The starting design is a 78-residue minibinder that lays two helices across the strands and loops of its target, a DUF2690 domain-containing protein.

Target sequence: MFKKLMKVCVLSAASVGVLFSFQGSTFAATDLSSYYDGKNPATTKVYGGSTTCDADGFNAKSTAVYEGSKKVGTVYLRYSNKCHAAWAKFVLDQPAPAVSGGVYAYAVVNKYKNGVFQKSVTSNQGNGTIKTGQTSTYTGMVFDLTADFGYTADAEAVTFNNGYGKTARY

Starting binder sequence: MKEYVYELKEILFDLVAQNRLSAEEIKAVRAANRKIHKSQKAMAAARSRGEKPAEEDKRIVRENAEFTAEVLQAALSQ

In silico complex, binder last:
């Protein structure tokens, strides 16, 4: 018993008193940024699950978007508790007006670590920009787990007619 | 300058839709456009009071339009 245990420790000790501790004992949350960052919430499943992040999503923060004094829509910071991921969604009150070139609006999700900007993900990783006659856009995701990694996110929307809104962070 | 800013915006939104700008480039030109818009509003407000627009606001518009043009030109050259 003692020699078997000591032989196992010796075989693993050069590489891994620490490795055995890591392999069997990762009770801390995992940083899944590489899995979620830039991924489409409508098609990306919860890590190790079958539900999409969007299906688990809720509106964590929101703000109205104005062009001058006219409210044109609402930008949302969407969040999935199961994915620990955030994305932006911008929803117009009316179908997008015709604008020169036909591209009316886009959305952005911003990722922060301990209050410091890290990256942005746009409508391009979601369903694309809002074009004439369309009503909504959403972005790809950022992994957003505050308690373990200090990640937070906010959402922005930008319109061709100088509309802008930015949510609070979540 | 107003017409030029408008033409830059058309190109910008088209390049965003084509996924031809990085997220960092989008952030930078968005910041520039917000400065332009703020200064254009200030200039319009001055005119409505019968006043000459501030030279600083004219400079802010020109400089941020030039910055935007440089970013867009680099993207179009890819």
């Amino acid at each position: 018993m003692f020699k078997k245990l000591m032989k196992v420790c010796v075989l693993s000790a050069a590489s891994v008193g620490v490795l055995f501790s890591f392999q069997g004992s990762t009770f801390a949350a995992t940083d899944l940024s590489s899995y979620y960052d830039g991924k489409n919430p409508a098609t990306t499943k919860v890590y190790g699950g079958s539900t999409t992040c969007d299906a688990d999503g809720f509106n964590a923060k929101s703000t109205a978007v104005y062009e001058g004094s006219k409210k044109v829509g609402t930008v949302y910071l969407r969040y999935s508790n199961k994915c620990h991921a955030a994305w932006a969604k911008f929803v117009l009150d009316q179908p997008a007006p015709a604008v020169s070139g036909g591209v009316y609006a886009y959305a952005v999700v911003n990722k922060y670590k301990n209050g410091v900007f890290q990256k942005s993900v746009t409508s391009n990783q979601g369903n694309g920009t809002i074009k004439t006659g369309q009503t909504s856009t959403y972005t790809g995701m950022v992994f957003d787990l505050t308690a373990d990694f200090g990640y937070t996110a906010d959402a922005e929307a930008v319109t061709f007619n100088n509309g802008y809104g930015k949510t609070a962070r979540y | 300058m107003k017409e030029y800013v408008y033409e830059l915006k058309e190109i910008l939104f088209d390049l965003v839709a084509q996924n031809r700008l990085s997220a960092e480039e989008i952030k930078a030109v968005r910041a520039a456009n917000r400065k332009i818009h703020k200064s254009q509003k200030a200039m319009a407000a001055a005119r409505s009071r019968g006043e000459k627009p501030a030279e600083e606001d004219k400079r802010i518009v020109r400089e941020n339009a030039e910055f935007t043009a440089e970013v867009l030109q680099a993207a179009l050259s890819q």

On the binder's first helix, F13 sits among target residues V103, Y104, Y106, T159 and F160, while Y6, K9 and E10 gather around the target's F160. Binder N19, in the connecting loop, hydrogen-bonds to target N124. The second helix runs over the target's strands, where binder R30 forms a salt bridge with target E156.

Every structure and effect described here comes from computational prediction, not measurement. Each variant is made from the running best, initially the starting design, and compared with it.

## Variant 1: E10Q and N33L

Binder E10 hydrogen-bonds to target S100 and rests against F160, while binder N33 only grazes target N162. In silico, E10Q with N33L should sharply lower affinity, and neither is kept.

Q10 retains the glutamate's contacts, and L33 finds no lasting partner. Elsewhere, binder A17 loses target T129 and binder R34 loses target Y164. The helices may have shifted, but the local contacts do not explain so large a loss.

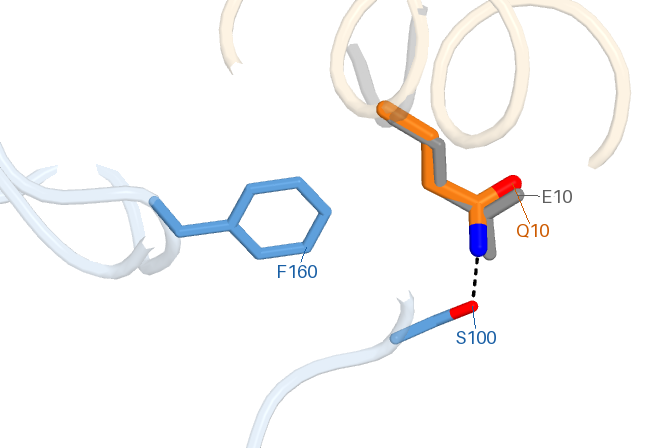
E10Q beside target S100 and F160, with the old side chain gray, the new one orange and target residues blue. In every panel, a dashed line is a polar contact in that particular model; the text follows the consensus of the predictions, so the two can differ.

## Variant 2: V16Y and R30M

Binder V16 lies against target Y106 and hydrogen-bonds through its backbone to N124. Binder R30 pairs with target E156 and touches V158. Once V16Y and R30M are made, the binder is predicted to grip far more loosely than the running best, which stands.

The variant has no reliable modelled placement. Tyrosine may be too bulky beside target Y106, and methionine cannot form a salt bridge, but their effects cannot be separated.

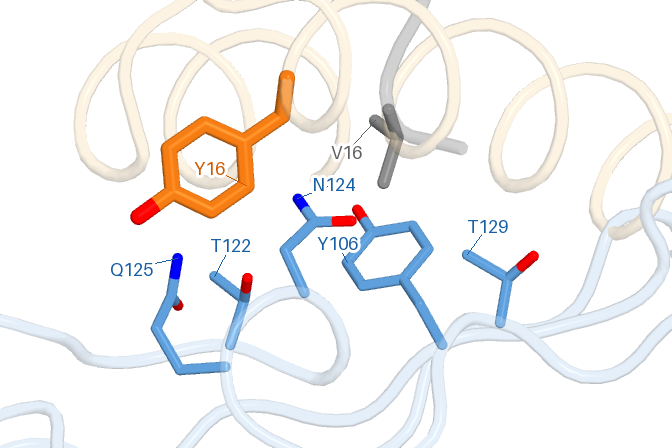
V16Y, laid onto the earlier design's pose, near target Y106, T122 and N124.

## Variant 3: Y6S and R30V

Binder Y6 leans on target S100 and F160, and binder R30 reaches target E156 and V158. With Y6S and R30V, modelled binding holds steady, and the running best is unchanged.

S6 makes no stable contact, while V30 trades the salt bridge for nonpolar contact with target Y106, V158 and Y164. A loss at one position may offset a gain at the other, or both substitutions may matter little.

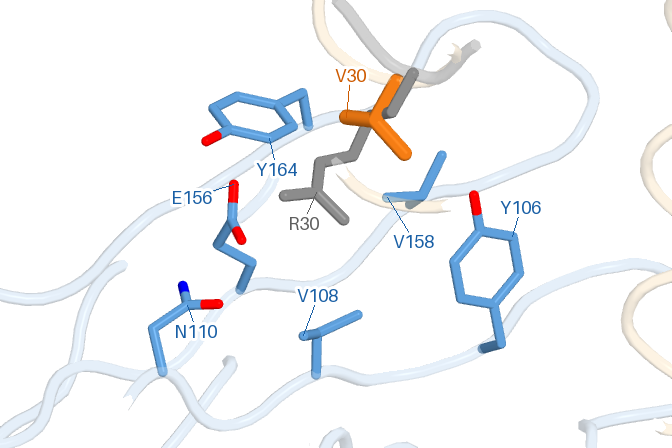
R30V with target Y106, E156, V158 and Y164.

## Variant 4: E10A and F13M

Binder E10 hydrogen-bonds to target S100, and binder F13 nestles among target V103, Y104, Y106, T159 and F160. By computation, E10A with F13M should greatly reduce affinity, so the pair is dropped.

A10 still touches target S100 and F160 but lacks the hydrogen bond. M13 gains target A105 while losing Y104 and T159. Binder N33 gains a hydrogen bond to target N162, and binder R34 leaves target Y164. Flexible methionine may fill this site less well than a flat ring, though alanine could share the blame.

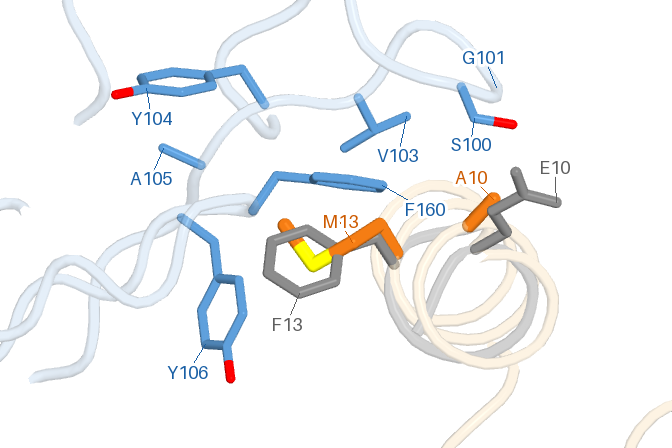
F13M and E10A among target S100, V103, Y104, Y106 and F160.

## Variant 5: D14W and H37Q

Binder D14 just brushes target V103, and binder H37 rests on target N162. With D14W and H37Q in place, the expected grip is much looser than that of the running best, and neither is retained.

W14 finds no consistent partner, and Q37 only skims target N162. Binder E10 gains target G101, but binder R34 loses target Y164. Weaker anchoring of the second helix is one plausible cause.

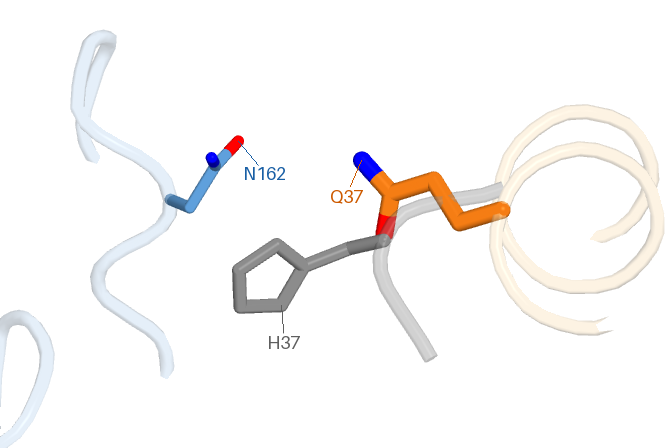
H37Q beside target N162.

## Variant 6: E10T and R30V

Binder E10 contacts target S100 and F160, while binder R30 holds the salt bridge to target E156. With E10T and R30V, predicted binding rises. Both pass into the new running best.

T10 keeps the hydrogen bond to target S100 but gives up F160, and V30 meets target Y106, V158 and Y164. Binder K27 now takes over the salt bridge to target E156 and hydrogen-bonds to N110. Removing arginine may make room for that lysine, although neither substitution is tested alone.

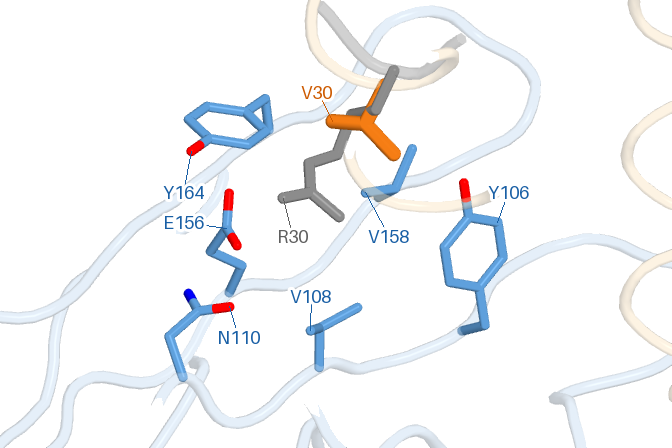
R30V with target Y106, N110, E156, V158 and Y164.

## Variant 7: K9E and N19H

Binder K9 lies along target F160, hydrogen-bonding to its backbone and to N162. Binder N19 hydrogen-bonds to target N124. In silico, K9E with N19H should weaken affinity severely, and both are discarded.

No dependable bound arrangement emerges. Glutamate cannot donate the hydrogen bonds that lysine does, and histidine may not match asparagine's geometry, so either could be responsible.

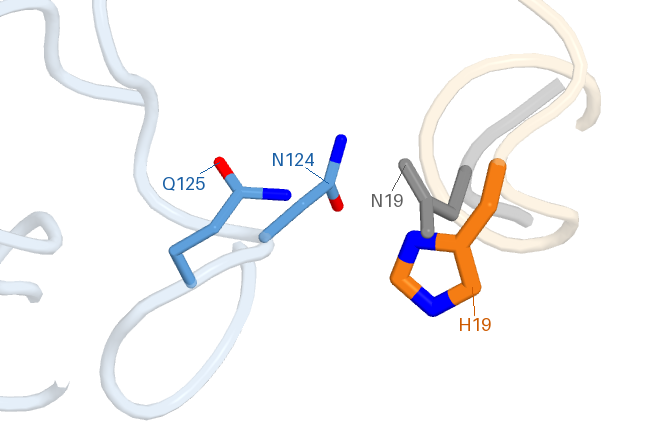
N19H, superimposed on the earlier design's pose, beside target N124 and Q125.

## Variant 8: R34W and H37Y

Binder R34 rests against target Y164, and in the running best H37 both touches and hydrogen-bonds to target N162. Once R34W and H37Y are made, the binder is predicted to hold on far less tightly. The running best stands.

Both aromatic replacements touch the same partners as before, but Y37 lacks the hydrogen bond. That loss may contribute, as may the added bulk or the removal of arginine's charge.

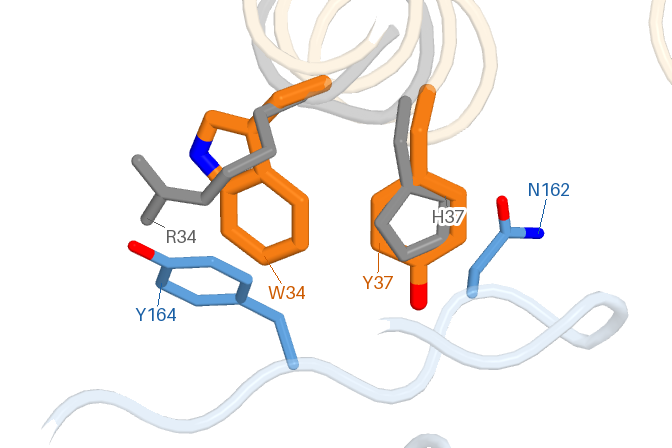
H37Y and R34W against target N162 and Y164.

## Variant 9: K9R and F13V

Binder K9 hydrogen-bonds to target F160 and N162, next to the largely hydrophobic site occupied by binder F13. With K9R and F13V, computed binding drops steeply, and neither is carried forward.

The binder's position becomes uncertain, leaving no new contacts to interpret. Valine is probably too short to span the phenylalanine site, and arginine, despite keeping the charge, presents its donors differently from lysine.

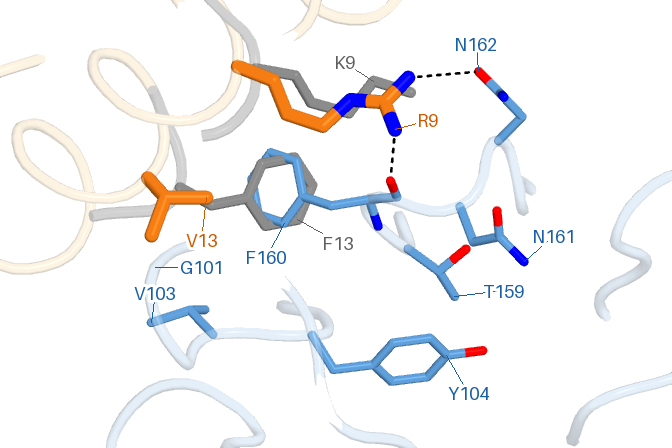
F13V and K9R near target V103, Y104, F160 and N162.

## Variant 10: Y6H and K27Y

Binder Y6 touches target S100 and F160. Binder K27 bonds to target N110 and E156 and lies against F117, close to the like charge of K166. By computation, Y6H with K27Y should lower affinity, so the pair is set aside.

H6 keeps only target F160, while Y27 touches target N110 and F117 without either polar bond. Binder F13 gains target V158, binder I26 moves from target Y106 to T122, and binder N19 loses its hydrogen bond. The new packing apparently fails to repay the lost polar interactions.

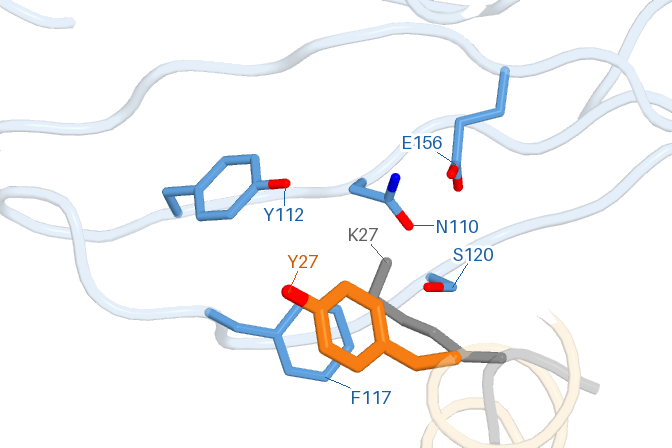
K27Y with target N110, F117 and E156.

## Variant 11: N19M and I26Y

Binder N19 hydrogen-bonds to target N124, and binder I26 sits against target Y106. After N19M and I26Y, the expected grip is far weaker than that of the running best, and neither is kept.

The prediction settles on no trustworthy placement. Methionine lacks asparagine's hydrogen-bonding amide, and tyrosine may crowd target Y106, so either might unseat the binder.

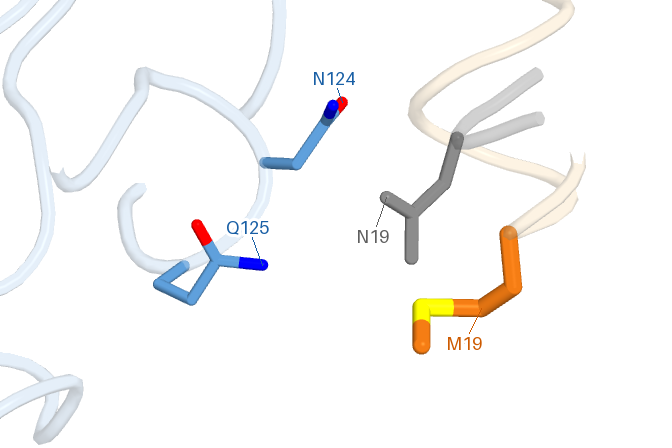
N19M, overlaid on the earlier design's pose, beside target N124 and Q125.

## Variant 12: F13S and A17V

Binder F13 spans the site between target V103 and F160, and binder A17, one turn along, meets target V103 and T129. With F13S and A17V, modelled binding falls sharply, leaving the running best in place.

The complex cannot be modelled with confidence. Serine probably leaves much of the hydrophobic site empty, while valine may be too large where alanine fits.

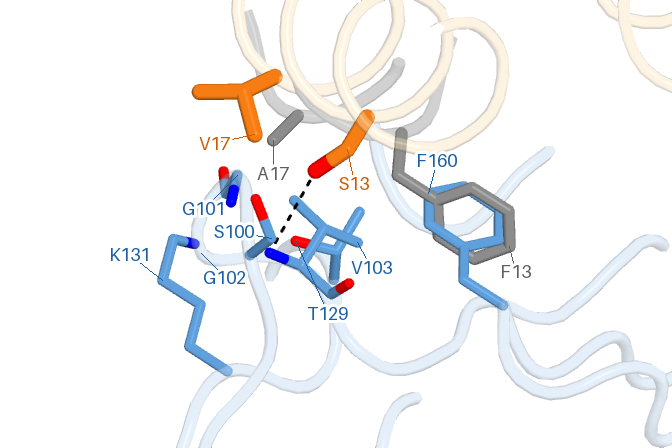
F13S and A17V near target V103, T129 and F160.

## Variant 13: T10I and K35R

Binder T10 hydrogen-bonds to target S100, whereas binder K35 has no regular partner on the target. In silico, T10I with K35R should leave affinity about the same, and neither is adopted.

I10 loses the hydrogen bond but touches both S100 and F160 of the target, and binder Y6 now hydrogen-bonds to S100. R35 stays unengaged. The threonine hydroxyl seems dispensable here, perhaps because the new contacts compensate.

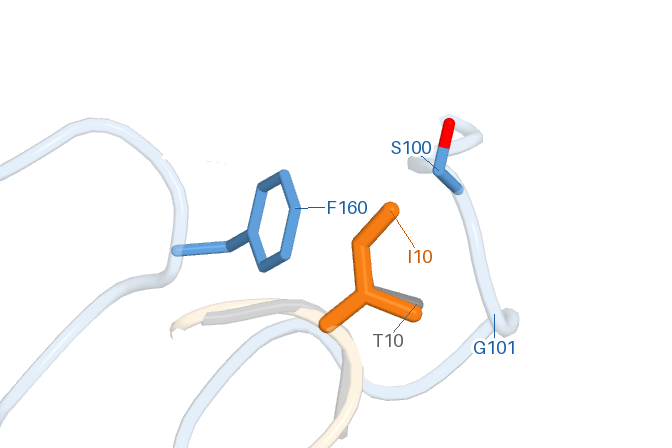
T10I beside target S100, G101 and F160.

## Variant 14: V16L and K27Q

Binder V16 contacts target Y106 and N124, and binder K27 engages target N110, F117 and E156. Once V16L and K27Q are made, the binder is predicted to grip much more loosely than the running best. Both are dropped.

L16 reproduces the valine's contacts, but Q27 keeps only target F117. The missing salt bridge and hydrogen bond are the likeliest explanation, consistent with variant 10, though a cost from the larger leucine cannot be excluded.

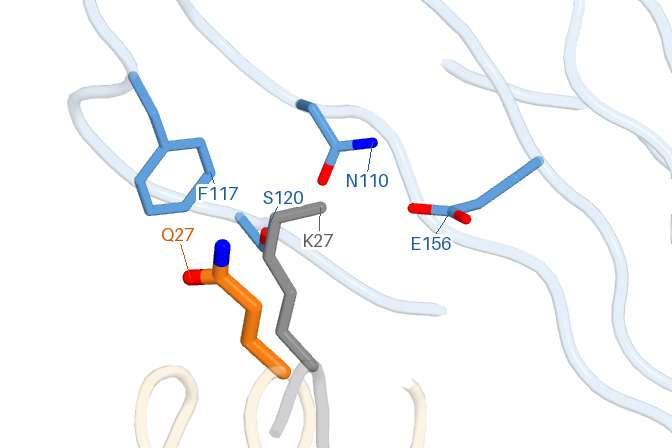
K27Q with target N110, F117, S120 and E156.

## Variant 15: D14Q and V30G

Binder D14 makes only glancing contact with target V103, while binder V30 lies against target Y106, V158 and Y164. With D14Q and V30G, computed binding rises, and both join T10 in the running best.

Q14 reaches target G101. G30 retains only faint contact with target Y106, yet binder K27 gains target V108. Glycine usually destabilizes a helix, but here its small size may let the second helix settle closer. The benefit could equally come from glutamine's new contact or the removal of aspartate's charge.

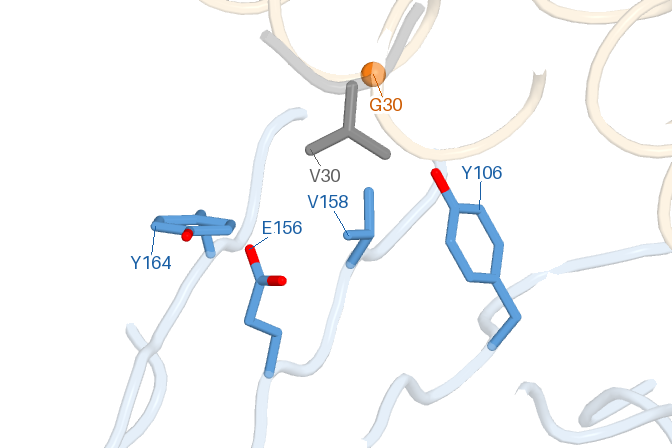
V30G with target Y106, E156, V158 and Y164.

## Variant 16: F13N and H37Y

Binder F13 still sits among target V103, Y104, Y106, T159 and F160, and binder H37 hydrogen-bonds to target N162. By computation, F13N with H37Y should reduce affinity, and neither is retained.

N13 touches target G101, V103 and F160 and hydrogen-bonds to the V103 backbone, while Y37 meets target N162 without a hydrogen bond. Binder L12 gains target F160, but binder Y6 loses its contacts and T10 its hydrogen bond. The new backbone bond probably makes up for only part of what is lost.

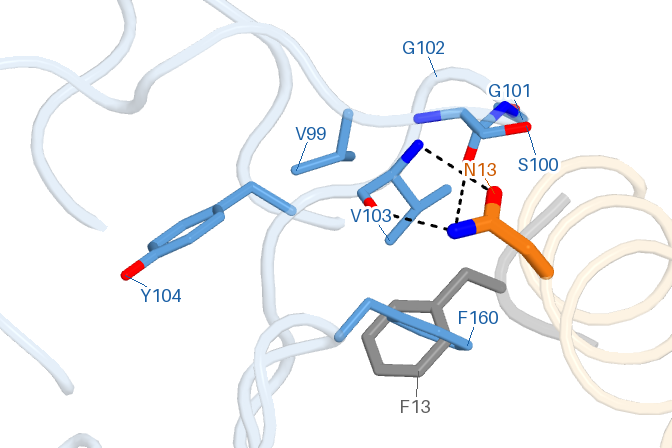
F13N among target G101, V103, Y104 and F160.

## The resulting design

The overall best is variant 15, which differs from the start by E10T, D14Q and R30G. Its interface is modelled with confidence, and it is predicted to bind far better than the starting design.

Final binder sequence: MKEYVYELKTILFQLVAQNRLSAEEIKAVGAANRKIHKSQKAMAAARSRGEKPAEEDKRIVRENAEFTAEVLQAALSQ

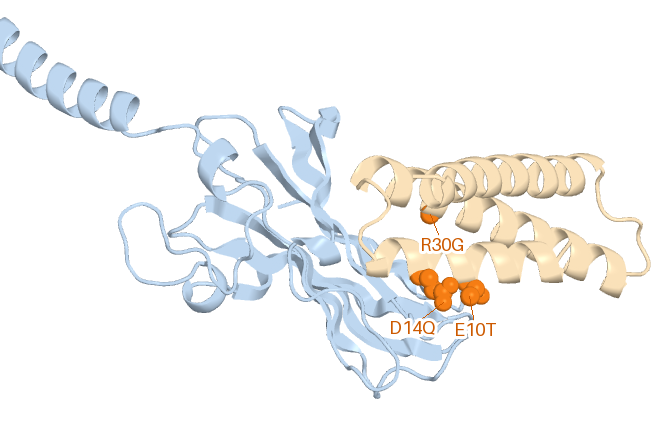
The whole final complex, with the target pale blue, the binder pale orange and side chains that differ from the start as orange spheres.

## What this target wants from a binder

Because the substitutions come in pairs, preferences at single positions are inferences. On the binder's first helix, the predictions favor phenylalanine at 13, among target V103, Y104, Y106 and F160, and lysine at 9, donating hydrogen bonds to the target's F160 backbone and N162. Compact nonpolar V16 and A17 sit alongside, followed by the amide of N19, which bonds to target N124. Binder position 10 accepts either threonine or isoleucine, and neutral glutamine suits position 14.

On the second helix, the predictions favor lysine at 27, reaching target E156 and N110, together with a small residue at 30. Binder I26, R34 and H37 complete the interface against target Y106, Y164 and N162, respectively.

The changes to avoid, as far as the predictions show, are replacing the ring at binder position 13 with a nonaromatic side chain, adding bulk at 16, 17, 26 or 34, and giving up the polar bonds at 9, 19, 27 or 37, even for a side chain that still touches the target.